# Side-chain changes in an antibody Fv designed against an excisionase family protein

The target was an excisionase family DNA binding protein from Actinomycetaceae, and the sequence used may represent only one domain of it.

Target sequence: MTVKKPTTTDALNLSVKKFALMCDMSESTVRSLIDRGELRGIRIGTVVRIPVSEFKRLGLDSPTVREVA

The binder was an antibody Fv made of heavy and light variable domains.

Starting design: VH: QVQLVQSGGEVKKPGASVKVSCKASGYSLTDNLVSWVRQAPGQGLEWMGWIDAEEGLTNYEQKFQGRVTMTTDTSTGTAYMELRSLTSDDTAVYYCARLSLVGDGDDRATGFDVWGQGTTVTVSS VL: DIQLTQSPDSLAVSLGERATINCKSSQSLYFELDKINKLAWYQQKPGQPPKLLIYWASTRASGVPDRFSGSGSGTDFTLTISSLQAEDVAVYYCQQNRRKPKTFGGGTKVDIK

The predicted pose of the binder on its target:
């Protein structure tokens, strides 16, 4: 019996810079949204990461994982 | 010097596929998105999508979903765009481009500041 | 999708005279969080890729001559060449980054009269 696996994009997270670039907004705006709790940030020491699942939660145009050749 | 250098022009028959390469130099391919834009003869510009080499993420324009595959090879600093099931409507110059990041202490996307020289794809029977 | 409509389709201007190109967007390009209009202008000469001239509606890209200026907000934008030079003969495109898919205007061809 095999258990169906979820998509891998649900486990991915992005730097503030990459999220900003993908959403066409400033890094300071991204950080401000995290500070206000409007965007979920995962803190790892001094680094903040943004789950890729935030695209779907916020109704943004979600990226997809590149197909394996 | 920051450059994007593309593969040479190609002539294809309807139903074939084409794969265009785009080699980055002067910056790391993983630091930015690679976008693809095409231009049919005598026409305007059409955005096709982007790929992020760092995480392997893509975002395709709906018109090309199912026909386009964008990939990267980070060891060579090269991005690729493959378009399948070609028709004469796909005859165009295909460009790769980088979105500029400019900030006076706060990086923001501006516009496409670095473009490849273009790759002409001609689809004819 | 956001449509960009440029006018005129073509324009003939005497050397040293002003050229004015308009771009109208089907939706506002103003982004309140960054307080910018996400509109860029490109110049394209035959056989060449586009060249970025203006971003954020009015900010001149590095190395672009002062005679190029952008203005406007919301849905109405203008590119102005204050004193047309021979090397300015090209097609000019506006492009929006407010919403995906990123879209371009149809272009305005500028020639010398």
């Amino acid at each position: 019996m095999t258990v169906k696996k979820p998509t891998t994009t649900d486990a991915l997270n992005l730097s503030v810079k990459k999220f900003a670039l993908m959403c066409d907004m400033s890094e300071s705006t991204v950080r401000s949204l995290i500070d206000r709790g409007e965007l979920r940030g995962i803190r790892i020491g001094t680094v903040v990461r943004i789950p890729v699942s935030e695209f779907k939660r916020l109704g943004l145009d979600s990226p997809t994982v590149r197909e394996v050749a | 010097q920051v450059q994007l250098v593309q593969s040479g022009g190609e002539v294809k028959k309807p139903g074939a596929s084409v794969k265009v390469s785009c080699k980055a130099s002067g910056y790391s391919l993983t630091d930015n998105l690679v976008s693809w834009v095409r231009q049919a003869p005598g026409q305007g510009l059409e955005w096709m999508g982007w790929i992020d080499a760092e995480e392997g993420l893509t975002n395709y324009e709906q018109k090309f979903q199912g026909r386009v595959t964008m990939t990267t090879d980070t060891s060579t600093g090269t991005a690729y765009m493959e378009l399948r099931s070609l028709t004469s409507d796909d005859t165009a110059v295909y460009y790769c481009a980088r979105l500029s990041l400019v900030g006076d202490g706060d990086d923001r996307a501006t516009g496409f500041d670095v473009w490849g020289q273009g790759t002409t794809v001609t689809v004819s029977s | 999708d956001i449509q960009l409509t440029q006018s005129p389709d073509s324009l003939a201007v005497s050397l040293g005279e002003r050229a004015t190109i308009n771009c109208k967007s089907s939706q506002s390009l103003y982004f309140e969080l960054d307080k910018i209009n996400k509109l860029a202008w490109y110049q394209q000469k035959p056989g060449q890729p586009p060249k970025l001239l203006i971003y954020w509606a009015s900010t001149r890209a590095s190395g672009v001559p002062d005679r190029f200026s952008g203005s406007g907000s919301g849905t109405d934008f203008t590119l102005t060449i204050s004193s047309l030079q021979a090397e300015d003969v090209a097609v000019y495109y506006c492009q929006q980054n407010r919403r995906k898919p990123k879209t371009f205007g149809g272009g305005t061809k500028v020639d010398i009269k």

Residues are numbered sequentially along each chain, not by an antibody scheme. Binder residues are labelled heavy or light, and all others belong to the target. Every structure and binding outcome described here was predicted by computation, and none was measured.

The site covered helical residues of the target, including Lys17, Lys18, Leu21 and Met22, the adjoining stretch from Asp24 to Thr29, and a loop from Asp61 to Arg66. In the starting model, the heavy chain lay across the helical residues and ran along that loop, while the light chain mainly faced the adjoining stretch. Each step altered the best design so far, called the parent, and was compared with it.

## Light F31Y

In the light F31Y variant, the predicted interaction with the target was preserved. Light Phe31, in CDR-L1, rested against Met25, and tyrosine did the same. Either aromatic ring can cover a methionine side chain, and the added hydroxyl brought no evident benefit. The starting design remained the parent.

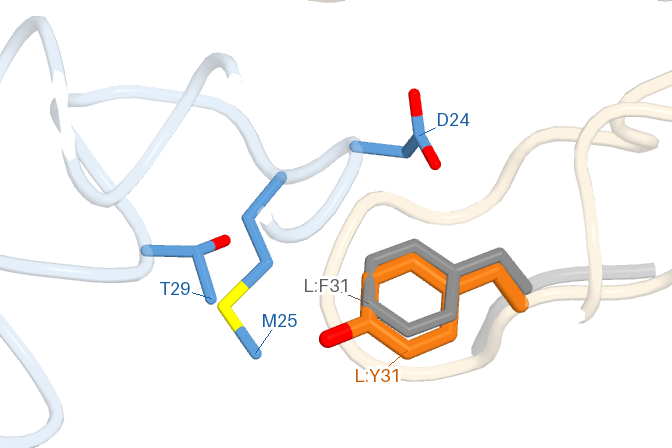
Light F31Y near target Asp24, Met25 and Thr29, with the old side chain in gray, the new one in orange and target residues in blue. Throughout, dashed lines are the polar contacts of just the one model drawn; a bond that most other predictions lack is treated as absent in the text.

## Light N97D

The light N97D variant was predicted to engage the target more strongly than the parent did. Light Asn97, in CDR-L3, had only grazed Asp24, and its replacement put a negative charge close to that acidic residue. Packing was also lost between heavy Leu101 and Lys17 and between light Lys100 and Asp61. Like charges normally repel, so these contacts did not explain the gain. The change was carried forward.

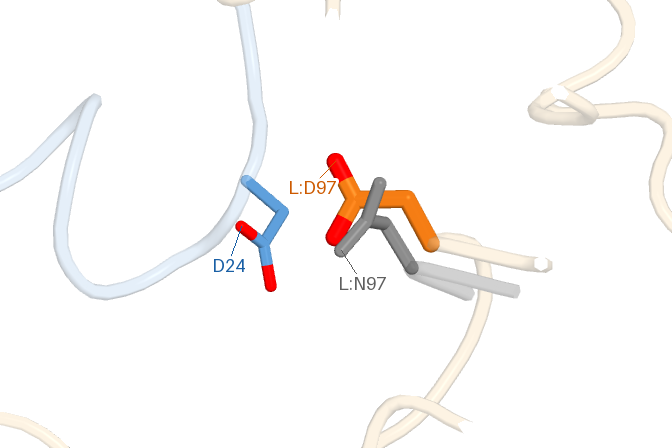
Light N97D beside target Asp24.

## Heavy N32D and E55Y

With heavy N32D and E55Y, the modelled grip on the target tightened. In CDR-H1, heavy Asn32 had made only marginal contact with Lys18 and Leu21, whereas aspartate formed a salt bridge with Lys17. In CDR-H2, the salt bridge from heavy Glu55 to Arg49 gave way to a tyrosine that lay against Leu14 and Lys18 and hydrogen-bonded to the Ser15 backbone. Nearby, heavy Trp50 gained packing with Pro63, heavy Leu99 with Leu21, and heavy Leu101 with Lys17.

Both the new charge pair and the nonpolar surface covered by the ring could have helped, but this step did not separate them. Both changes joined light N97D in the new parent.

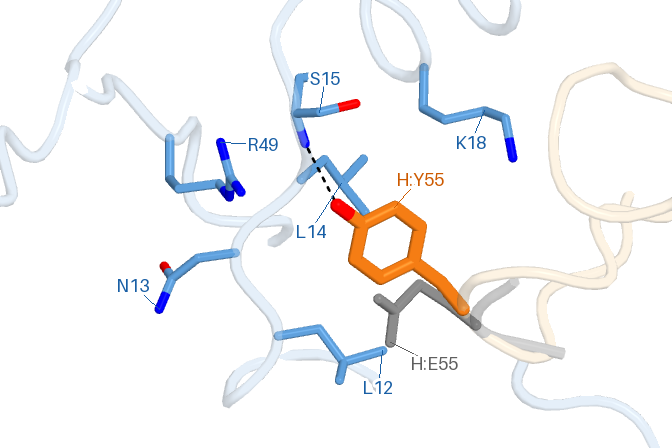
Heavy E55Y among target residues including Leu14, Ser15, Lys18 and Arg49.

## Heavy L99N and S100T

For the variant carrying heavy L99N and S100T, computed binding was on par with that of the parent. In CDR-H3, heavy Leu99 had packed against Leu21, but the polar asparagine only brushed Leu21 and Asp24. Serine and threonine at heavy position 100 both scarcely reached Leu21. Heavy Asp106 gained a hydrogen bond to Ser28. The lost packing was apparently either minor or compensated, and neither change was kept.

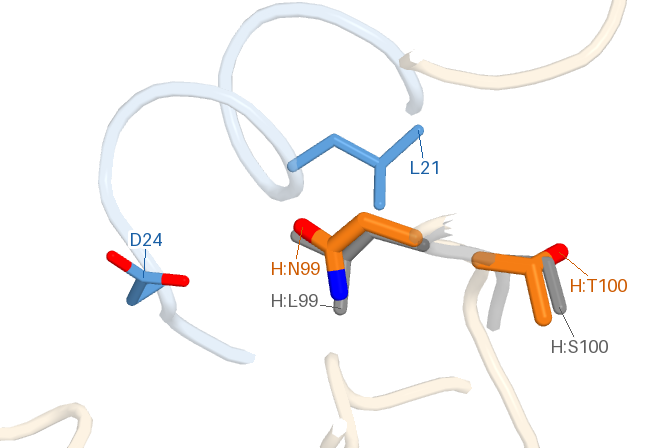
Heavy L99N and S100T with target Leu21 and Asp24.

## Heavy D52T and L57V

Together, heavy D52T and L57V were expected to weaken the complex severely. In the parent's CDR-H2, heavy Asp52 formed a salt bridge with Lys18 and packed against both Lys18 and Met22. Heavy Leu57 sat in a largely nonpolar patch formed by Thr9, Leu12, Met22, Pro63 and Val65.

The variant could not be placed reliably on the target, so its contacts could not be read. Threonine lacks the charge and valine has a shorter reach than leucine, and either loss could have contributed. The parent was retained.

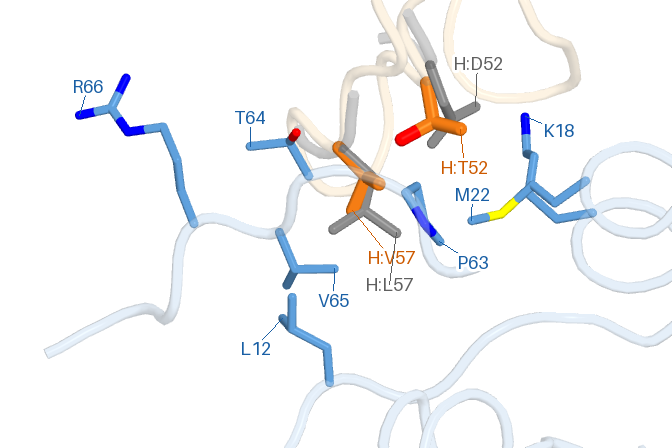
Heavy D52T and L57V with target residues including Leu12, Lys18, Met22, Pro63 and Val65.

## Heavy S100T and light K38L

In the variant with heavy S100T and light K38L, the modelled interaction was maintained. Heavy position 100 again stayed at the edge of Leu21. Light Lys38, in CDR-L1, had donated a hydrogen bond to the Asp24 backbone. A leucine side chain cannot do so, and it made only slight contact there. The bond appeared dispensable, but the changes were not adopted.

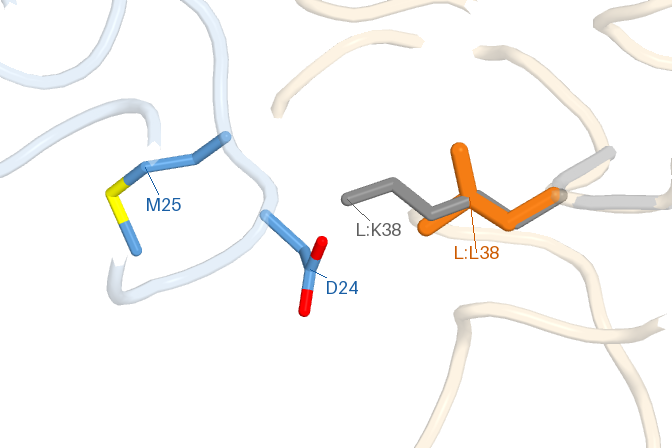
Light K38L beside target Asp24 and Met25.

## Light K100Y

The light K100Y variant was predicted to engage the target about as strongly as the parent did. In this parent, light Lys100 of CDR-L3 lay against Asp61. Tyrosine kept that contact and added a hydrogen bond to the Met22 backbone. The bond may have done little more than replace one to water, or offset the loss of positive charge near an aspartate. The change was not kept.

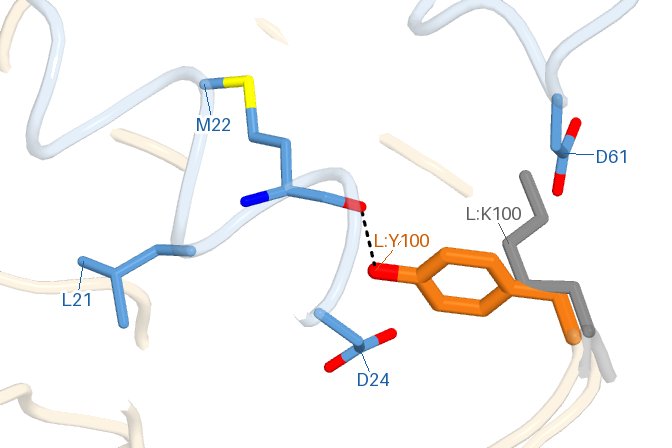
Light K100Y with target Leu21, Met22, Asp24 and Asp61.

## Heavy D32Y and Y55I

With heavy D32Y and Y55I, the computed grip neither tightened nor loosened appreciably. Heavy Tyr32 packed against Lys17 in place of the salt bridge. Heavy Ile55 still met Leu14 but lacked the tyrosine's contacts with Lys18 and Ser15.

Other contacts shifted as well. Heavy Arg108 gained a salt bridge with Glu27, and heavy Thr110 packed against Leu21 and hydrogen-bonded to Asp24. Heavy Leu57 lost contact with Leu12, heavy Leu101 lost contact with Lys17, and heavy Asp107 lost its backbone pairing with Glu27. These gains and losses may have balanced, and the parent stayed in place.

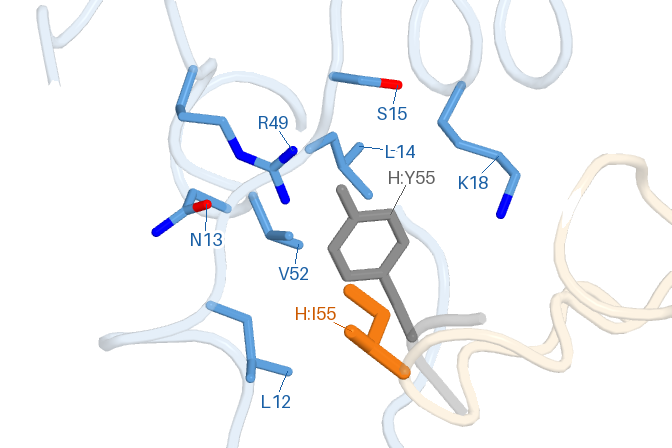
Heavy Y55I among target residues including Leu14, Ser15 and Lys18.

## Heavy D52T and L101W

For the variant carrying heavy D52T and L101W, predicted binding was weaker than that of the parent. Heavy Thr52 offered Lys18 a hydrogen bond in place of the aspartate's salt bridge and packing. In CDR-H3, heavy Leu101 had fitted against Lys17, Leu21 and Glu27, whereas the bulkier tryptophan merely skimmed Lys17.

Heavy Tyr55 exchanged its contacts with Ser15 and Lys18 for Leu12 and Asn13, heavy Glu54 gained a salt bridge with Arg49, and heavy Asp31 lost its backbone hydrogen bond to Lys17. A poorer fit around the target lysines was a plausible cause, although neither change was isolated here. Both were discarded.

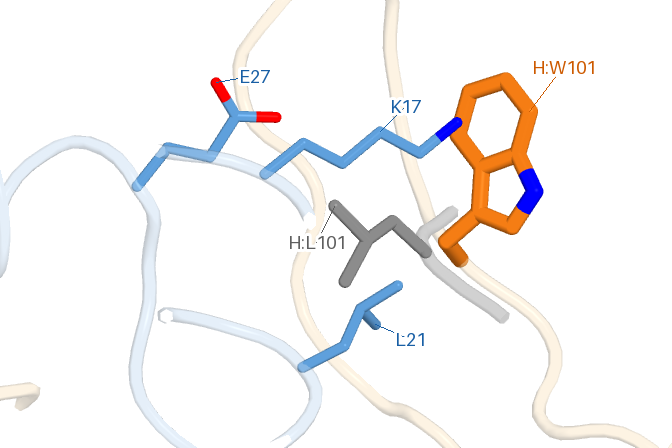
Heavy L101W with target Lys17, Leu21 and Glu27.

## Heavy G56S and light K102E

Heavy G56S and light K102E were expected to leave the strength of the complex essentially unchanged. Heavy Ser56, in CDR-H2, kept the glycine's main-chain hydrogen bond with the Arg66 backbone. In CDR-L3, the charge reversal replaced the salt bridge from light Lys102 to Asp24 with a close pair of negative charges. Light Lys100 then formed its own salt bridge with Asp24, and light Lys38 packed against that residue, which may have cushioned the loss. Neither change was carried forward.

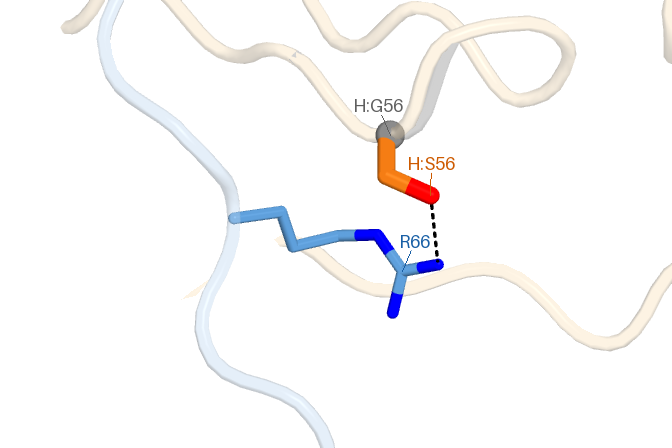
Heavy G56S beside target Arg66.

## Light K38L

With light K38L alone, the predicted interaction was preserved. Leucine again gave up the hydrogen bond to the Asp24 backbone, while heavy Arg108 gained a bond to that backbone and packed against Met25. Together with the earlier paired change, this suggested that lysine was not required at this position. The parent was unchanged.

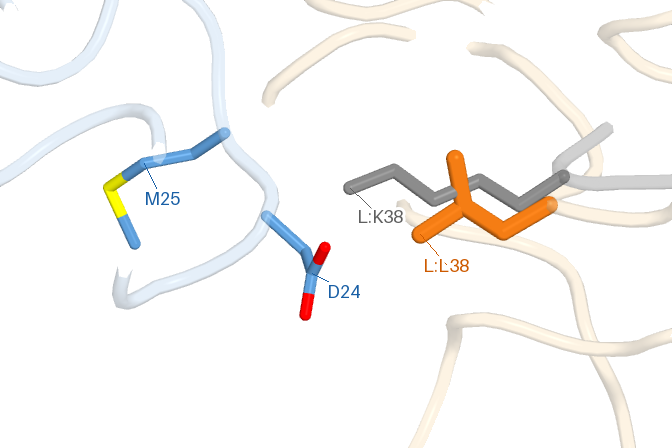
Light K38L with target Asp24 and Met25.

## Heavy L99N

The heavy L99N variant was computed to engage the target about as strongly as the parent did. Leucine's packing against Leu21 was reduced to a glancing contact, with no gain elsewhere. That packing probably contributed little, perhaps because heavy Leu33 and Leu101 also covered Leu21. The change was not adopted.

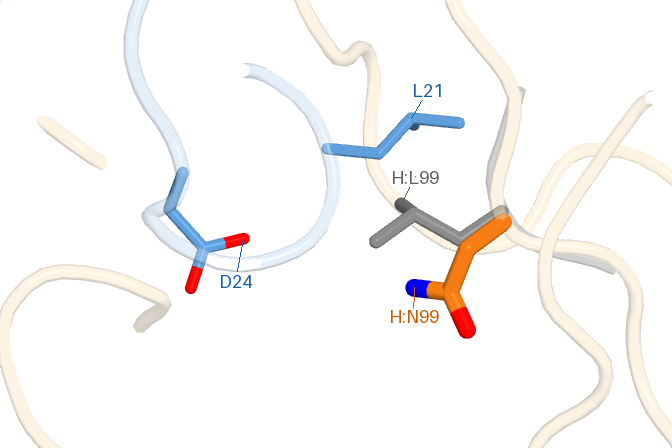
Heavy L99N near target Leu21 and Asp24.

## Light K102N

The modelled grip of the light K102N variant was neither clearly tighter nor looser. The salt bridge to Asp24 disappeared, and the shorter, neutral asparagine hardly reached that residue. As with glutamate at this position, light Lys100 took over the bridge and light Lys38 packed against Asp24. Heavy Thr58 also gained a hydrogen bond to Thr64. Neighbouring lysines thus seemed able to stand in for light Lys102. The parent was retained.

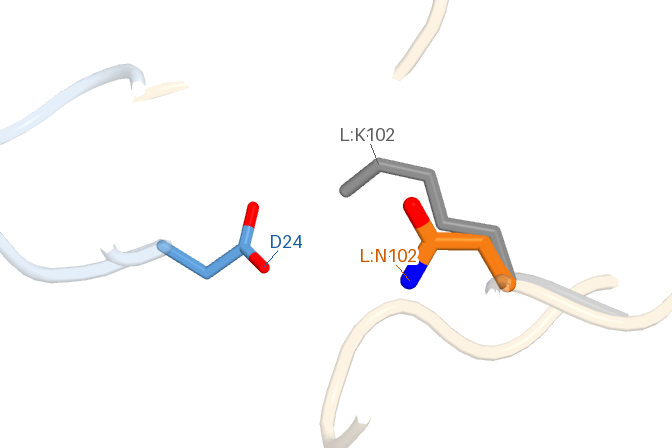
Light K102N beside target Asp24.

## Heavy D52S

For the heavy D52S variant, predicted binding was weaker than that of the parent. The small, neutral serine lost the salt bridge and packing with Lys18 and kept only a faint contact with Met22. Heavy Leu101 also lost its packing against Glu27. This step isolated heavy position 52 and agreed with both variants containing heavy D52T, suggesting that the aspartate's charge and fit mattered. The change was discarded.

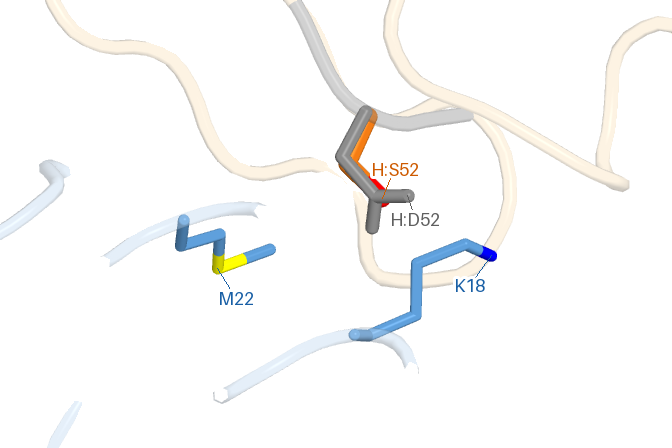
Heavy D52S with target Lys18 and Met22.

## Heavy D31Y

Heavy D31Y was expected to leave the complex about as strong as before. Heavy Asp31, in CDR-H1, hydrogen-bonded to Lys17 through its own backbone, and tyrosine retained that bond. The main-chain nature of the contact probably explained the tolerance of such a different side chain. The change was not kept.

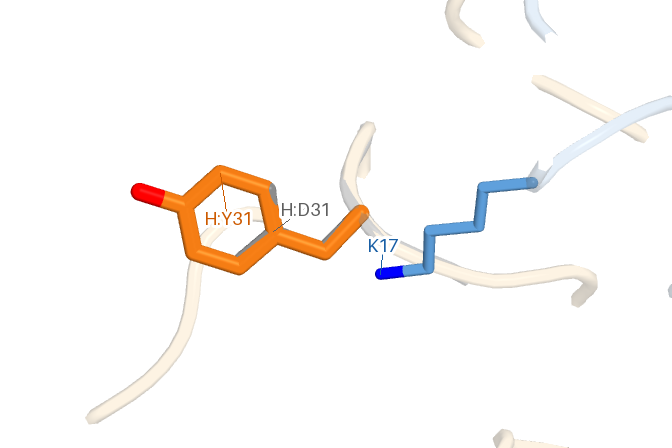
Heavy D31Y beside target Lys17.

## The resulting design and the preferences of the target

The best design overall carried light N97D, heavy N32D and heavy E55Y. It was predicted to bind better than the starting design, and its interface was modelled with moderate confidence.

Final design: VH: QVQLVQSGGEVKKPGASVKVSCKASGYSLTDDLVSWVRQAPGQGLEWMGWIDAEYGLTNYEQKFQGRVTMTTDTSTGTAYMELRSLTSDDTAVYYCARLSLVGDGDDRATGFDVWGQGTTVTVSS VL: DIQLTQSPDSLAVSLGERATINCKSSQSLYFELDKINKLAWYQQKPGQPPKLLIYWASTRASGVPDRFSGSGSGTDFTLTISSLQAEDVAVYYCQQDRRKPKTFGGGTKVDIK

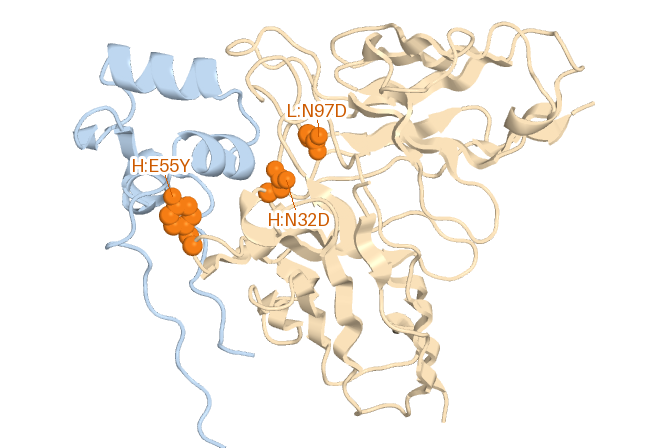
The final complex, with the target in pale blue, the binder in pale orange and the side chains that differ from the start as orange spheres.

The predictions favored acidic heavy-chain residues facing Lys17 and Lys18, with nonpolar side chains over Leu21, Met22 and Pro63. Support was clearest for aspartate at heavy position 52. Leucine appeared preferable at heavy positions 57 and 101, although each was replaced only alongside heavy D52T. Aspartate at heavy position 32 and tyrosine at heavy position 55 were favored as a pair, and tyrosine with isoleucine served about equally well. Heavy Leu33 and Trp50 supplied further packing, and heavy Thr58, heavy Asp107 and light Asp34 supplied hydrogen bonds, but none of these was varied.

On the light chain, aspartate was favored at position 97 for reasons the contacts did not reveal. Light positions 31, 38, 100 and 102 tolerated the replacements tried, as did heavy positions 31, 56, 99 and 100. The predictions argued chiefly against a small neutral residue at heavy position 52 and, less certainly, against shortening heavy Leu57 or enlarging heavy Leu101.